Side-chain edits in a minibinder against rice early nodulin-like protein 1

The target is the phytocyanin domain of early nodulin-like protein 1 from Oryza sativa subsp. japonica.

Target sequence: YVFYAGGRDGWVVDPAESFNYWAERNRFQVNDTIVFLHDDEVGGSVLQVTEGDFDTCSTGNPVQRLEDVAAGRSVFRFDRSGPFFFISGDEDRCQKGQKLYIIVMA

Starting binder sequence: MEFFFDDDDFPVPPEIKREVVRILERHGFEPANINPALAEAVEAAEAAGLDDDEQANVAIHLFRVYRRYRAARREEEARRQ

Predicted starting complex, target first:
């Protein structure tokens, strides 16, 4: 399956529906893909991080920076079960709630 | 307490909620043990006859409890300093 983070509002600072609420309404399994639709600015970039860096919105040492497959479109495929943490590449946007964690089922 | 919609609205049977707490207590609420804890909770849900969607709810519930505990621990430690 392919999911759009935050639904049709995309990867934004102040979505109409919180990212936590969106995540709870969806079921994620290994090999599913999540798509982040964002602006082209630095704050639009997406980082996969550890739980600790997710909590602190620390952008300096990500697990990886998601590459854009097209302008404003970053993708990630879940290759294992368990928790995954994503934050904005902009610390301030992350602290304002542009962050998301996903529990992936096997 | 009765109006905590995110806890009360989440469809996990009460006995499974209790098992989630027991699983987390055995693992000490440690980040390193979260994947084993999640796997154990999903297995317990499956053994109880819960379907795939309900098993995902159990995993989400376990992780929410885990995160609340860790946040409370961090706040307590900050007060001690």
């Amino acid at each position: 399956y392919v999911f759009y983070a935050g639904g049709r509002d995309g990867w934004v600072v102040d979505p109409a529906e919180s990212f936590n609420y969106w995540a709870e309404r969806n079921r994620f399994q290994v090999n599913d893909t999540i798509v982040f639709l964002h602006d082209d600015e630095v704050g639009g970039s997406v980082l996969q991080v550890t739980e600790g860096d997710f909590d602190t919105c620390s952008t300096g040492n990500p697990v990886q920076r998601l590459e854009d497959v097209a302008a404003g479109r970053s993708v990630f495929r879940f290759d294992r079960s368990g928790p995954f943490f994503f934050i904005s590449g902009d610390e301030d946007r992350c602290q304002k709630g542009q962050k998301l964690y996903i529990i992936v089922m096997a | 307490m009765e109006f905590f919609f995110d806890d009360d609205d989440f469809p996990v049977p009460p006995e499974i909620k209790r098992e989630v707490v027991r699983i987390l207590e055995r693992h000490g609420f440690e980040p390193a043990n979260i994947n084993p804890a999640l796997a154990e909770a999903v297995e317990a849900a499956e053994a109880a006859g819960l379907d795939d969607d309900e098993q995902a709810n159990v995993a989400i519930h376990l992780f929410r409890v885990y995160r609340r505990y860790r946040a409370a621990r961090r706040e307590e430690e900050a007060r001690r300093q």

Nothing here was measured in a laboratory: every structure and every effect is a computed prediction.

The first mutant carries F63Y, and its predicted recognition of the target is far poorer than that of the starting design, which remains the running best. F63, on binder helix 3, rests against the target's P83, F85, Y101 and I103. Tyrosine adds only a hydroxyl, which may be costly to bury in this largely nonpolar patch, but the mutant cannot be placed reliably enough to show new contacts.

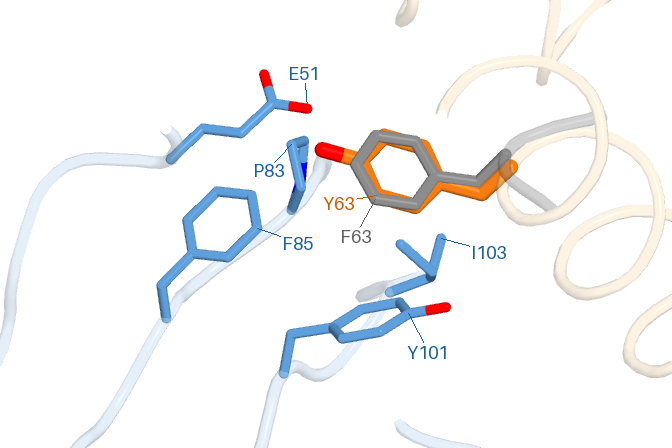
F63Y, with the old side chain in gray, the new in orange, and target residues including P83, F85, Y101 and I103 in blue. Throughout, dashed lines are the polar contacts of just the one model drawn; the text follows the consensus of the predictions, so the two can differ.

The binder with N35V+F63Y+R67K is expected to bind far less avidly than the running best. N35, on helix 2, grazes the target's G82 and P83, while R67, on helix 3, forms salt bridges with the target's E51 and D55 and leans on its F54. Again no dependable binding arrangement emerges. F63Y alone could account for that, so the other edits cannot be judged.

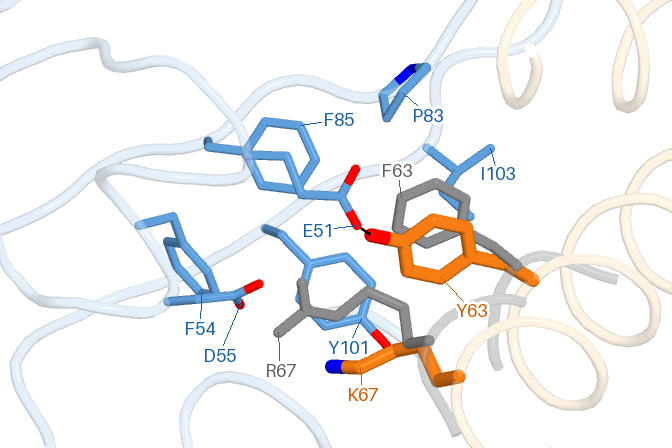
F63Y and R67K beside target residues including E51, F54, D55 and P83.

The F10N mutant is predicted to bind about as well as the running best and is not kept. In a binder loop, F10 lies against the target's E24, whereas asparagine only brushes the target's R27. Binder D53 also loses its salt bridge to R27, and binder D9 approaches the like-charged E24. That all this is tolerated suggests the phenyl ring contributes little here.

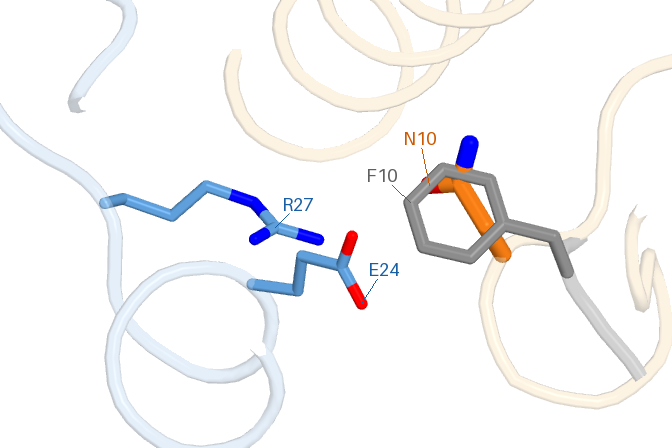
F10N with target residues E24 and R27.

The set P31G+Q55M+N57Q underperforms the running best in the prediction. On helix 3, residue 57 trades a hydrogen bond to the target's R27 for one to the backbone of its E24, and residue 55 still only skims the target's M105. On helix 2, glycine gives up proline's faint contact with the target's E51. Losing the R27 bond or loosening the backbone could be responsible, but the edits are not separated.

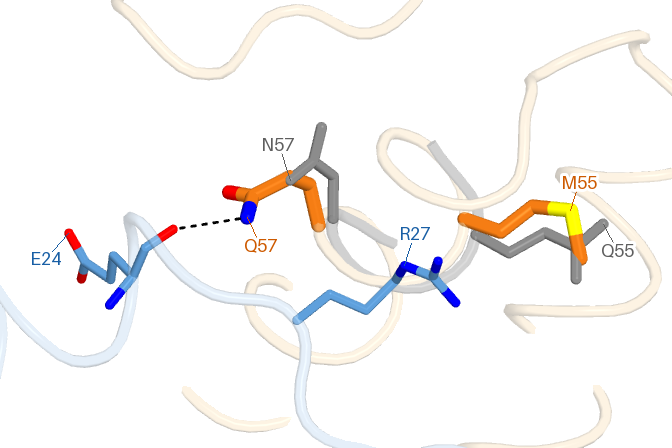
N57Q and Q55M with target residues E24 and R27.

For modelled binding to the target, F63M is beneficial, and this mutant becomes the running best. Methionine keeps the contacts with the target's P83 and I103 and gives up those with F85 and Y101, while binder R67 now settles against Y101. A flexible, nonpolar chain probably fits this patch more comfortably than a rigid ring.

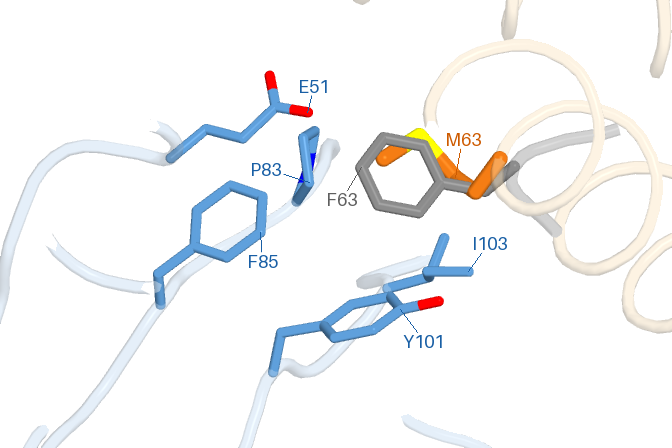
F63M among target residues including P83, F85, Y101 and I103.

The L38I variant is expected to show stronger binding than the running best, and the edit is carried forward with M63. On helix 2, leucine lightly touches the target's G82 and P83, and isoleucine lightly touches only P83. These marginal contacts do not explain the gain.

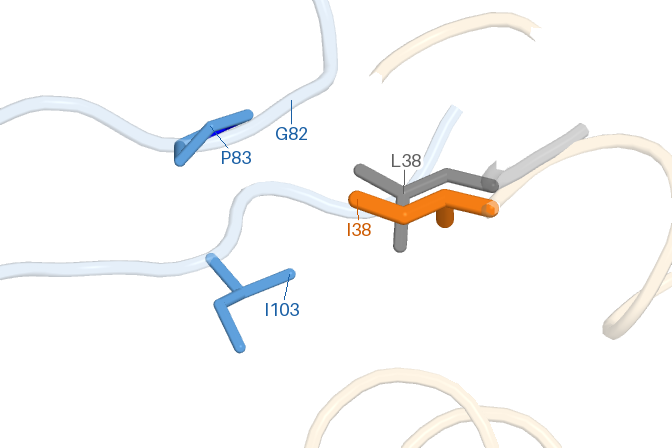
L38I near target residues G82, P83 and I103.

In the M63Y variant, predicted recognition is far poorer than in the running best, where M63 now nestles against the target's P83, Y101 and I103. With tyrosine, the binder finds no convincing placement. Since phenylalanine is accommodated and tyrosine fails in different backgrounds, the hydroxyl's polarity or extra length is the likely problem.

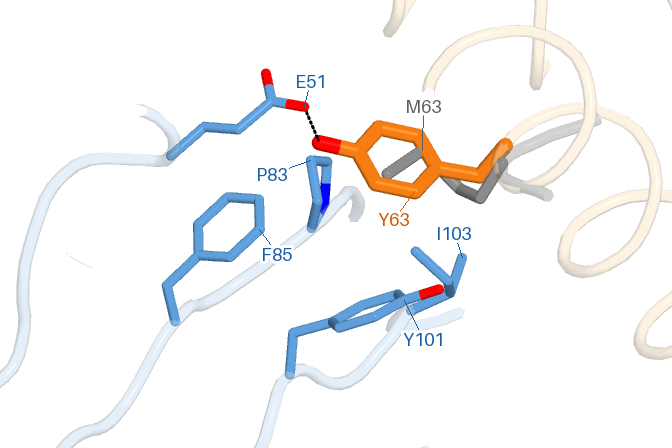
M63Y among target residues including P83, F85, Y101 and I103.

The binder with R64H is predicted to bind about as avidly as the running best, which keeps its arginine. On helix 3, a salt bridge to the target's E24 becomes a hydrogen bond to the same residue. A polar partner seems to suffice here, even without a full positive charge.

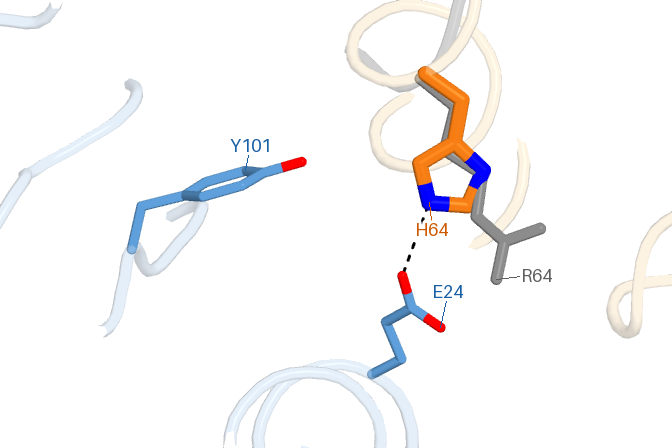
R64H with target residues E24 and Y101.

The F10Y+I16M+N57D mutant is expected to bind slightly more avidly than the running best and takes its place. Aspartate turns the hydrogen bond from residue 57 to the target's R27 into a salt bridge, adding complementary charge with little change in size. Y10 lies against the target's E24 as F10 did, and residue 16, on helix 1, has no lasting target contact in either form. The salt bridge is a plausible contributor, though this mutant cannot apportion the credit.

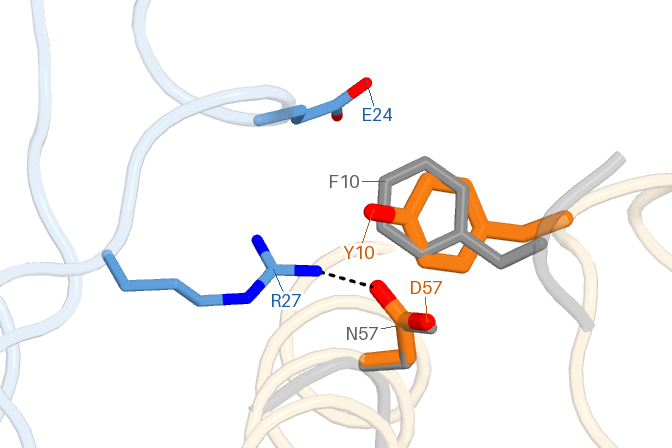
N57D and F10Y with target residues E24 and R27.

The edit L50F roughly matches the running best in the prediction and is not kept. Neither side chain at this loop position holds a contact with the target, which fits the neutral result. Elsewhere, binder I38 gains packing against the target's P83, and binder R74 loses packing against the target's D55.

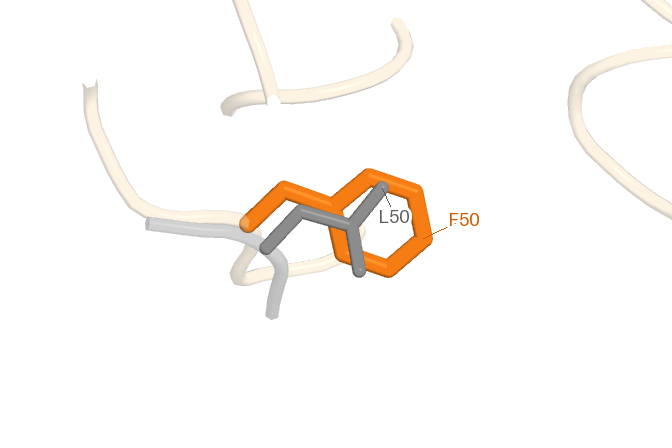
L50F, with no target residue close enough to be drawn.

For computed binding, Y10F+D57G+V65L is very harmful. F10 still meets the target's E24, and residue 65, on helix 3, makes no persistent target contact before or after. Glycine, however, removes the salt bridge from residue 57 to the target's R27, and the bridge from binder D53 goes too. New contacts from binder M1 and F3 do not compensate. Lost charge pairing and glycine's tendency to weaken helices are reasonable suspects, though neither is isolated.

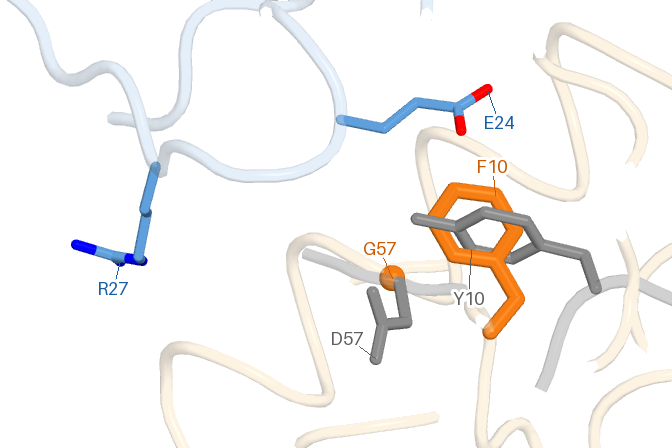
Y10F and D57G with target residues E24 and R27.

The Y10R variant is expected to show weaker binding than the running best. Arginine could in principle pair with the target's E24, on which tyrosine rests, but it finds no stable partner on the target. Binder F5 gains contacts with the target's Y21 and R25, suggesting that the chain rearranges without making up the loss.

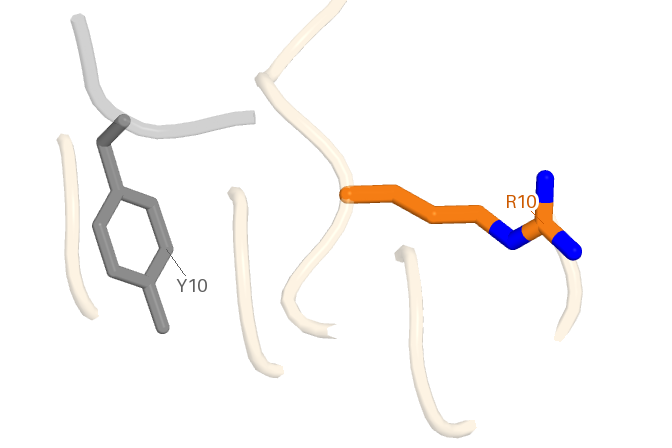
Y10R, with the old binder laid onto the new pose and no target residue close enough to be drawn.

In the D53Q+A56W+I60N variant, predicted recognition is far poorer than in the running best. All three edits lie on helix 3. A56 sits against the target's R27 and M105; tryptophan keeps both, reaches the target's N26 and F28, and hydrogen-bonds to the target backbone. Yet Q53 offers R27 a hydrogen bond and packing in place of a salt bridge, binder D57 loses its own bridge, and binder A59 leaves M105. Residue 60 stays against the target's E24 but becomes polar. The bulky ring may disturb a close fit, though the other edits could matter as much.

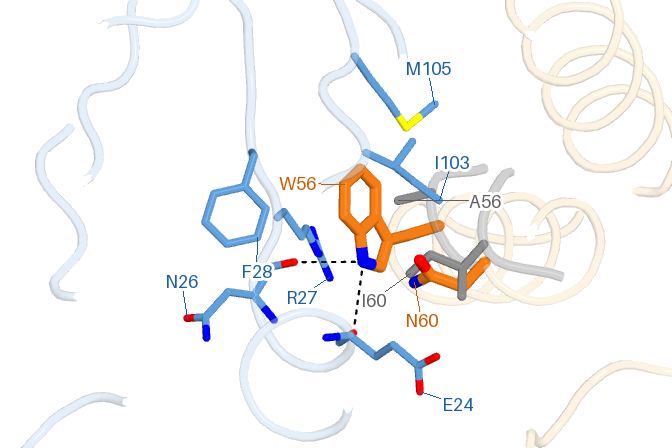
A56W and I60N with target residues including E24, N26, R27, F28 and M105.

The binder with Y10F alone is predicted to bind less avidly than the running best, so tyrosine stays. Without the hydroxyl, residue 10 no longer rests steadily on the target's E24. Phenylalanine does reach E24 in other backgrounds, so the hydroxyl may help steady the contact without being essential to it.

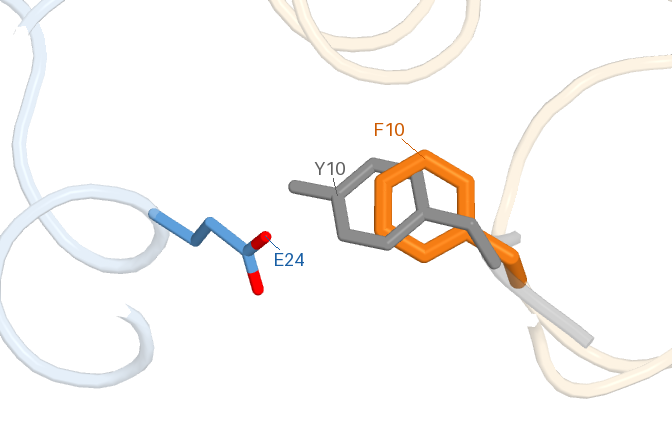
Y10F with target residue E24.

The best design overall is F10Y+I16M+L38I+N57D+F63M. Its predicted binding is far better than that of the start, although its modelled interface is only moderately confident.

Final binder sequence: MEFFFDDDDYPVPPEMKREVVRILERHGFEPANINPAIAEAVEAAEAAGLDDDEQADVAIHLMRVYRRYRAARREEEARRQ

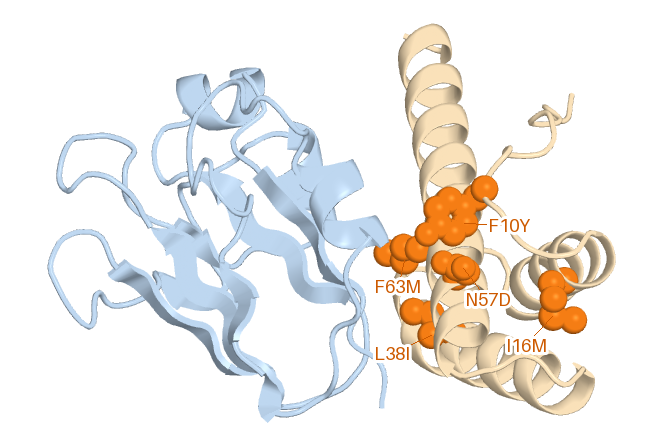
The final complex, with the target in pale blue, the binder in pale orange, and side chains that differ from the start as orange spheres.

The predictions favor a binder that engages this target mainly through helix 3. At position 63, facing the target's P83, Y101 and I103, they prefer flexible, nonpolar methionine to phenylalanine. Around the target's R27 they favor aspartates at 53 and 57, with the small A56 and A59 lying against the target's M105. Binder Y66, R67 and R74 supply polar and positive partners for the target's acidic E51 and D55, though none is tested alone. The target's E24 is met by tyrosine at 10, isoleucine at 60, and arginine or histidine at 64. Isoleucine is preferred to leucine at 38, for reasons the contacts leave open.

The predictions argue most clearly against tyrosine at 63, and also against replacing Y10 with arginine or phenylalanine. They disfavor combinations that break the salt bridges to the target's R27, even when a larger side chain adds contacts nearby.